Designing an antibody Fv against a GatB/YqeY domain-containing protein

The target is a GatB/YqeY domain-containing protein from the Microgenomates group.

Target sequence: MLSADRIKAEMVAAMKSGDALKVSVLRMLISALGYKQIDVQRDLTDEDVTVVVQNEAKKRREAIESFAKAGRTESVAKEKRELEILQAYLPK

Starting heavy (HC) and light (LC) variable domains, each numbered sequentially: VH: QVQLLESGGKLVKPGGSLRLSCAASGFILLVDEMIWIRQAPGKGLEWISYILPMVDETIYADSLMGRFTISRDNAKNSLYLQMNSLRTEDTAVYYCARLGNGRDSSGGSETPRFHWGQGTLVTVSS VL: DIVMTQSPLSLPVTPGEPASISCRSSQSLANNGGGNFLEWYLQKPGQSPQLLIYLDSNRASGVPDRFSGSGSGTDFTLKISRVEAEDAGVYYCMQRVGAHITFGGGTKVEIK

Backbone model:
């Protein structure tokens, strides 16, 4: 089960271990969770967290498709690396 | 539009305490990483501390050794720096800064986006 | 902490000429296939610092294309292809790889 507390703890651990790419992605994800929590005005459930992660992953997939059509190969590579990090938090 | 306004800087004697404030507008301070950075007169930039989005986890520069505390008040959308046991070498302009989440509404690139306040001057002198 | 060393400390430049600023880190700033977590800032006289370059080579929004960054691992360079009068100020490199943020000592660009 995915939880907001786990994602926050993993961001802190990534900062301490110097995993800068993971920190960058998780910082963005935690901000998205923050906006979701403000919108619903209650604590997030594990299901809410899963939906937010899925939406962030979907944004990367859509960006990959768009950048590929525009021939922007470095942007595609960056979006793919971010997508891989997000996918680690999704159920199989 | 994003704005950050620091206040509270003044003349303080060594050993004293002072709390700096940073009022934020144009964004929700809780959802972004917030940072304090200082610059002594004629010197370079020195990071002091940051507070992570959505958690109370705080990170400090080693040189401060527990004398400074970063905090935020979500109801006031404000960031604070509590400074204790002040020394003359703490004399500096203190900036608050915001690191945005990096994903803009266009959905494309992640871009770290520091927004800096104008700074507030703290002078520690007898 | 990761030590950031800039050179030169002062760089007088004739308008229209190129400028190059070096930054070296005591540890690699590479992030597993995502580039280097190094940023460049410009502080103009009397102003707050402003972001120029992130991830060692990406220009921030609104930054002219005469600014370019490059580098690998521990050695980074900021280039200005044609210096203009408004480019005067102090340039800083900064790293955000570890938990602690550190800045270079600064390079003062002066217009002759």

All structures and binding effects here come from computation, not measurement.

1. HC N101T + LC F37L is predicted to leave binding about unchanged, so the starting design remains the reference. In CDR-H3, T101 keeps the asparagine's contact with target M28 and adds target R27. In CDR-L1, the smaller leucine gives up the phenylalanine's packing against target A20, L21 and S24. A gain and a loss may be cancelling.

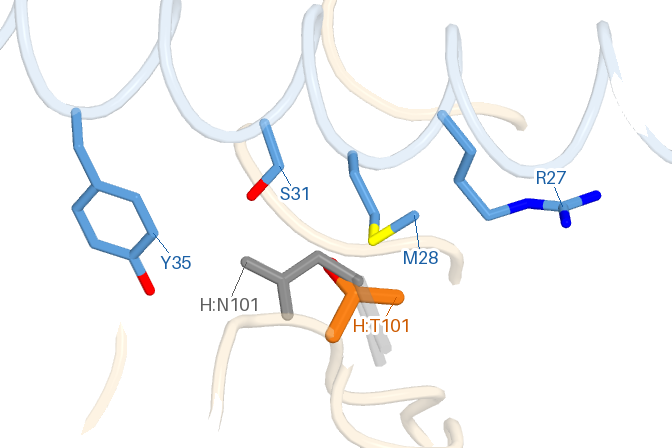
HC N101T with target R27, M28, S31 and Y35, showing the old side chain in gray, the new in orange and target residues in blue. Dashes in these pictures mark polar contacts in a single prediction; the text follows the consensus of the predictions, so the two can differ.

2. With HC V55I + LC R96Y, the binder is expected to bind about as tightly, and neither edit is kept. Either side chain at HC 55 rests against target K8. In CDR-L3, Y96 replaces a like-charge approach to target R27 with a backbone hydrogen bond. That looks helpful, and new packing appears elsewhere, but HC L52 loses target M11 and no net benefit emerges.

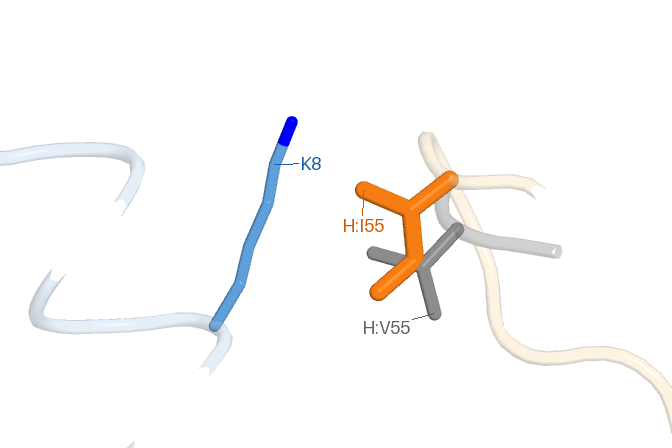
HC V55I beside target K8.

3. Taken as a set, HC E33W + HC R103Q + LC G34E appears to disfavor binding in the model and is dropped. The variant cannot be placed reliably, so its contacts are unknown. The edits do remove two salt bridges, HC E33 to target R27 and HC R103 to target E79, which plausibly contributes.

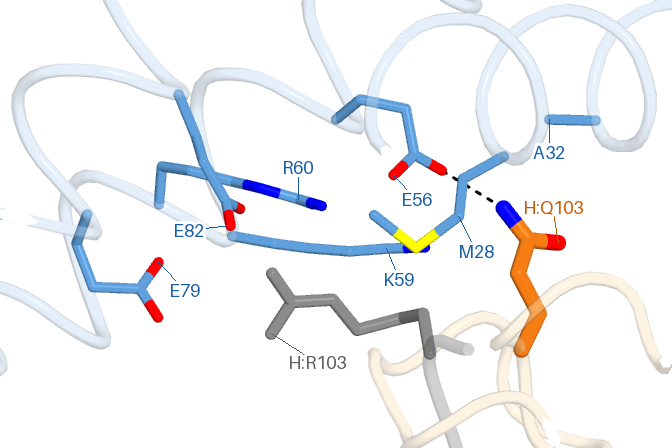
HC R103Q with target M28, A32, E56, K59, R60, E79 and E82.

4. One would expect the HC L99F + LC G34A variant to bind about as tightly as the reference, which stays. HC F99 loses the leucine's contact with target R27, while the methyl group added at LC 34 meets target K78, perhaps an even trade.

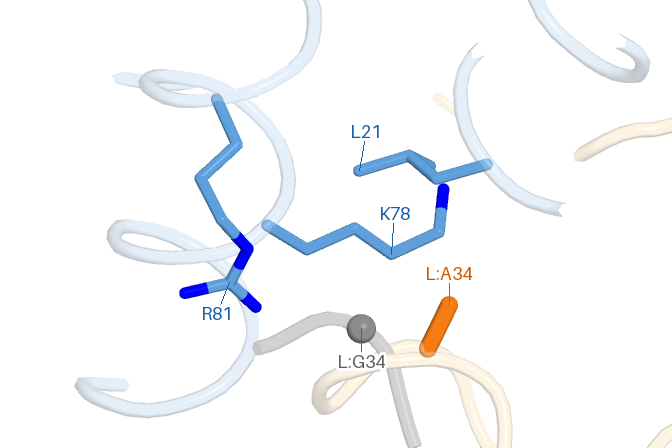
LC G34A with target L21, K78 and R81.

5. Computed for HC N101Q + HC G107T: tighter binding, making this the new reference. The contacts do little to explain it. HC Q101 only grazes target S24 and M28, where asparagine packed against M28, and HC 107 shifts its faint contact from target A63 to F67. Elsewhere, HC M54 gains target Q37 and HC L52 loses target M11.

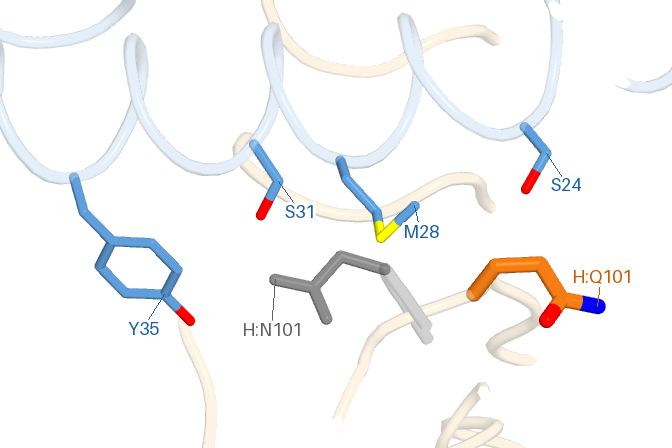
HC N101Q with target S24, M28, S31 and Y35.

6. For HC S106E + LC F37Y + LC I101Y, predicted affinity rises, and all three edits carry forward. LC Y37 packs less broadly than phenylalanine but hydrogen-bonds to target S24. LC Y101 bonds to target R27, where isoleucine had no stable contact, and HC 106 goes from no lasting contact to brushing target E62. The tyrosines plausibly help by bringing hydroxyls to polar partners, though no edit is isolated.

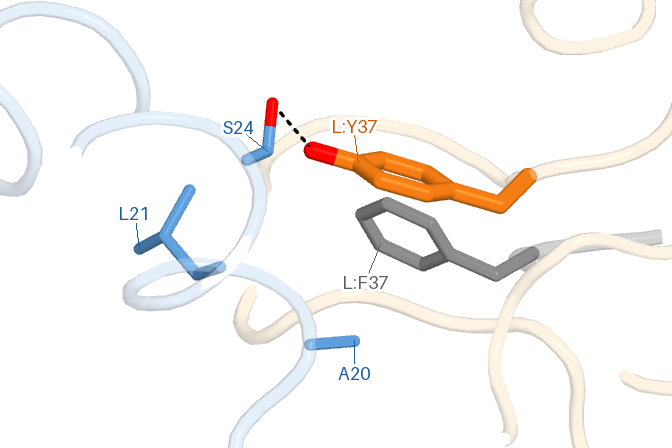
LC F37Y with target A20, L21 and S24.

7. HC I28P + LC A30Q strengthens modelled binding and joins the reference. In CDR-H1, isoleucine was packing against target I38 alone, whereas proline's compact ring meets both Y35 and I38. Neither residue at LC 30 holds a target contact, although neighboring LC N31 trades packing against target L21 for a hydrogen bond to the target G18 backbone. Either loop could supply the gain.

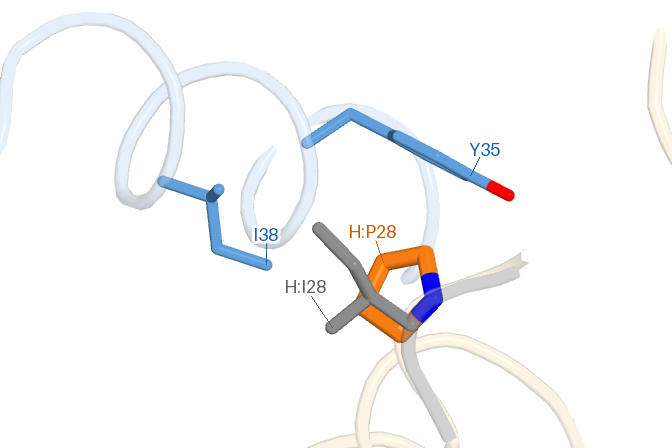
HC I28P with target Y35 and I38.

8. With HC M54D + HC S105W, the binder is expected to bind far less tightly, so the reference stands. HC D54 keeps target G34 and makes a backbone hydrogen bond with target K8, but loses the methionine's contact with target I30. A carboxylate probably suits that nonpolar patch poorly. HC W105 lies against target K59, R60 and A63, a region serine only skimmed, yet the binder shifts and loses hydrogen bonds from HC R98 to target Y35 and HC R103 to target K59.

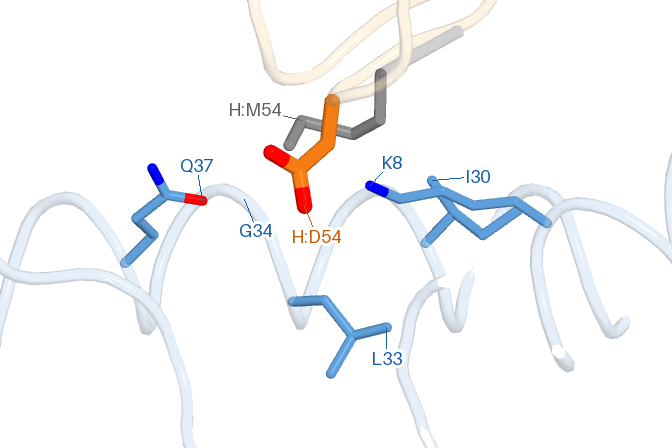
HC M54D with target K8, I30, L33, G34 and Q37.

9. Taken together, HC D32N + HC I59T appears to disfavor binding in the prediction and is discarded. Despite its similar shape, HC N32 fails to keep the aspartate's hydrogen bond to target S31, suggesting that the charged acceptor matters. HC T59 loses a marginal contact with target M15, and the same two arginine hydrogen bonds disappear as in step 8.

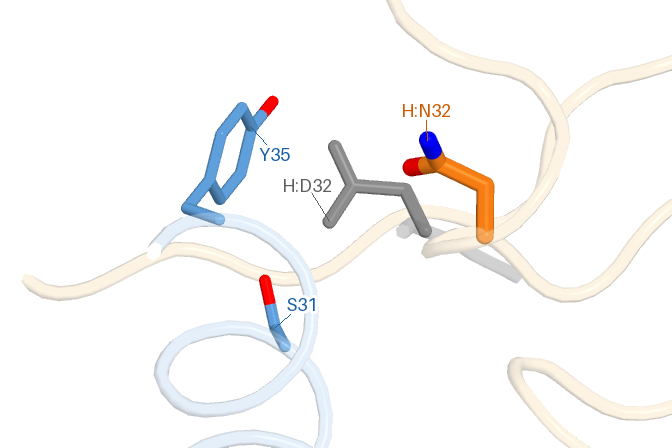
HC D32N with target S31 and Y35.

10. One would expect HC R98I + LC G35L to bind far more weakly than the reference, and it is not kept. Isoleucine cannot supply the arginine's hydrogen bond to target Y35. HC P28 also loses that tyrosine, and HC D32 loses its bond to target S31. LC L35 turns a glancing contact with target K78 into real packing, apparently too little to compensate.

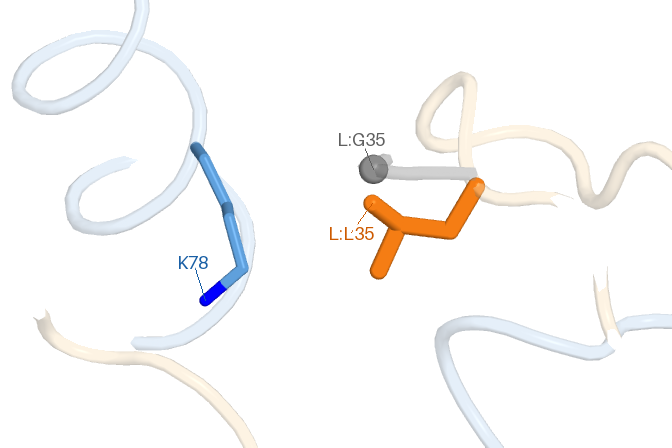
LC G35L beside target K78.

11. Computed for HC Q101F + LC Y37W: much weaker binding, so both are dropped. HC F101 merely brushes target M28 and S31, whereas glutamine in the reference packs against M28. LC W37 retains target A20 and S24, adding target R27 and a hydrogen bond to the A20 backbone. However, bonds to target Y35, K59 and G18 vanish elsewhere, so the larger rings may disturb the surrounding fit.

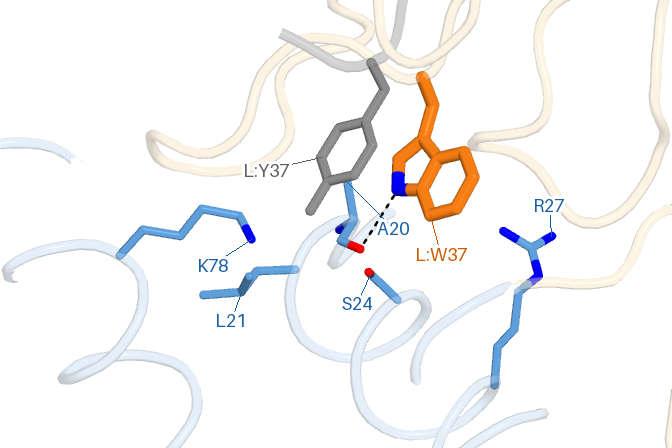
LC Y37W with target A20, L21, S24, R27 and K78.

12. For HC E57L + HC Q101M, predicted affinity rises, giving a new reference. In CDR-H2, glutamate packed only against target V12, while leucine reaches K8, M11, V12 and M15, a largely greasy surface that should suit it better. HC M101 keeps target M28. HC Y50 also gains a hydrogen bond to target R27, although it leaves target M15 and HC P28 leaves target Y35. Leucine offers the clearer explanation, but the edits are not tested separately.

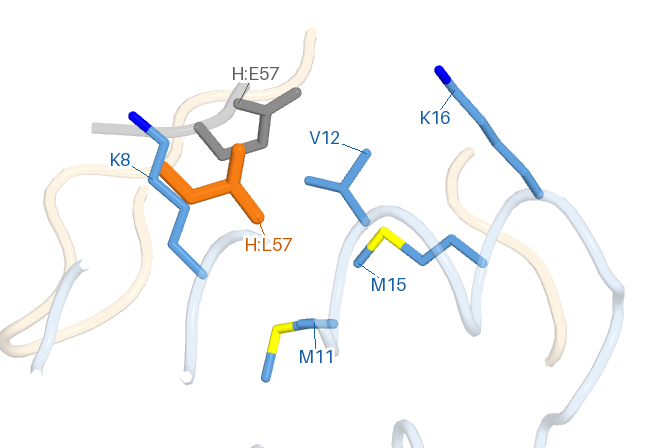
HC E57L with target K8, M11, V12, M15 and K16.

13. HC E110N + LC A60F weakens predicted binding and is set aside. HC N110 replaces a like-charge approach to target E82 with a hydrogen bond and meets target M28, but sacrifices the salt bridge to target K78. LC 60 makes no stable contact either way. Hydrogen bonds from HC D32, Y50 and R98 also go, and these losses may outweigh the relief.

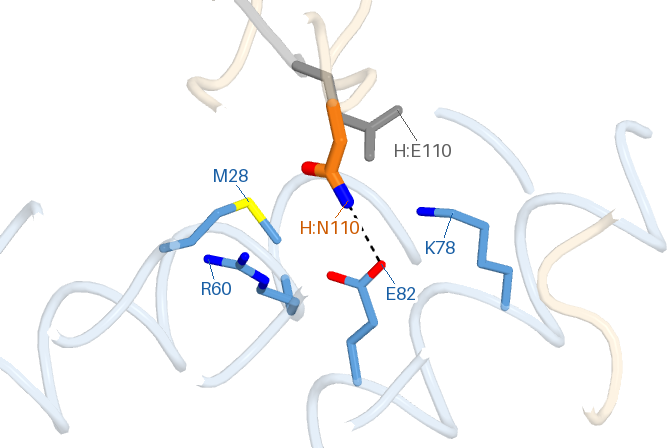
HC E110N with target M28, R60, K78 and E82.

14. With HC D56E + LC N31Q, the binder is expected to bind less tightly, and the reference holds. Either acid at HC 56 only grazes target K8. LC Q31 packs against target A20 and bonds to its backbone, where asparagine just skimmed target L21 and K78. The cost seems to lie elsewhere, in lost hydrogen bonds from HC Y50, R98 and R103.

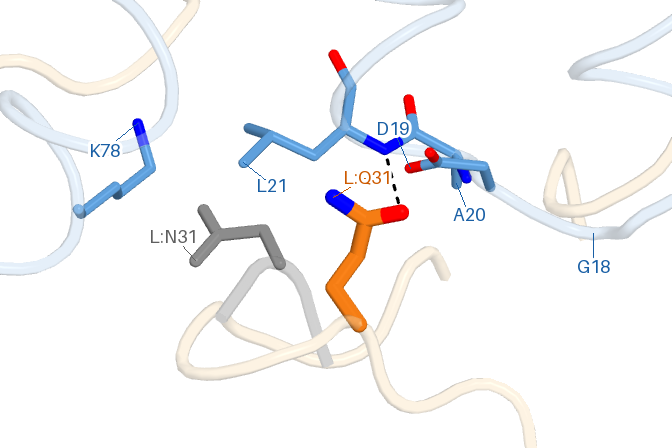
LC N31Q with target G18, D19, A20, L21 and K78.

15. As a pair, LC G33M + LC G34L appears to disfavor modelled binding and is not adopted. The glycines made only light contact, while M33 packs against target R81 and L34 against target A20 and L21. Yet HC D32, Y50 and R98 lose their hydrogen bonds, suggesting that bulk here unsettles the heavy chain's fit.

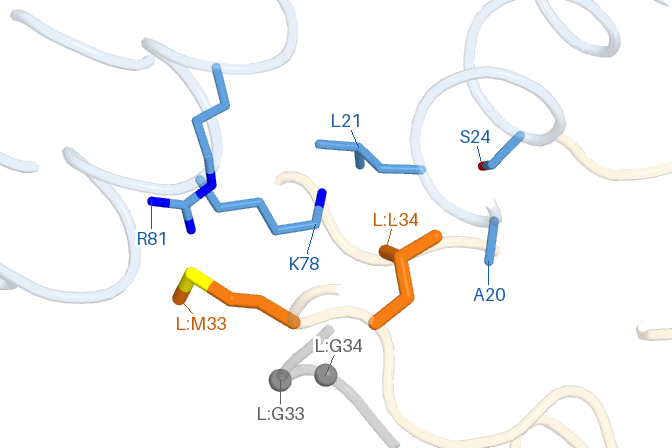
LC G33M + LC G34L with target A20, L21, S24, K78 and R81, the old binder overlaid on the new pose.

The best design is the reference from step 12, predicted to bind far better than the start. It carries HC I28P + E57L + N101M + S106E + G107T and LC A30Q + F37Y + I101Y.

Final sequences: VH: QVQLLESGGKLVKPGGSLRLSCAASGFPLLVDEMIWIRQAPGKGLEWISYILPMVDLTIYADSLMGRFTISRDNAKNSLYLQMNSLRTEDTAVYYCARLGMGRDSETGSETPRFHWGQGTLVTVSS VL: DIVMTQSPLSLPVTPGEPASISCRSSQSLQNNGGGNYLEWYLQKPGQSPQLLIYLDSNRASGVPDRFSGSGSGTDFTLKISRVEAEDAGVYYCMQRVGAHYTFGGGTKVEIK

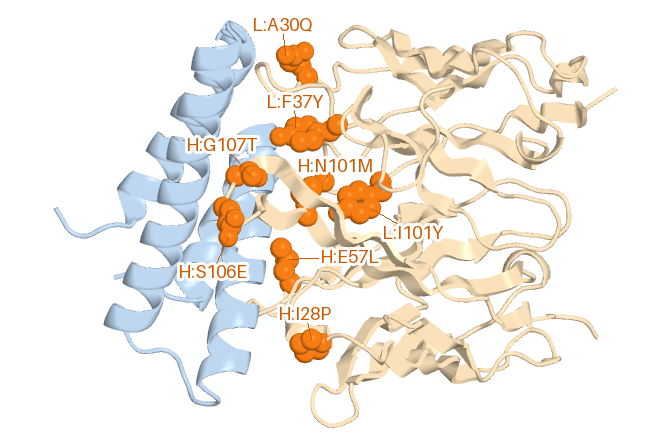
The whole final complex, with the target pale blue, the binder pale orange and side chains that differ from the start as orange spheres.

The predictions favor nonpolar side chains in CDR-H2: HC L52, P53, M54, V55 and L57 cover the helical surface around target M11, V12, M15, I30 and G34. Compact HC P28 suits target I38, flexible HC M101 suits target M28, and LC Y37 fits against target A20 and S24.

They also favor an intact polar network. Target R27 takes an acid at HC 33 and tyrosines at HC 50 and LC 101. Target S31 pairs with HC D32, and target Y35 with HC R98, a bond missing from every variant predicted to be weaker from step 8 onward. HC R103 forms salt bridges with target E79 and E82, and HC E110 with target K78.

Since the edits come in groups, the cautions are inferences: avoid neutralizing those charged binder residues, putting an acid at HC 54, or crowding CDR-L1 and CDR-H3 with bulky side chains. In these models, extra local packing does not make up for losing the central hydrogen bonds.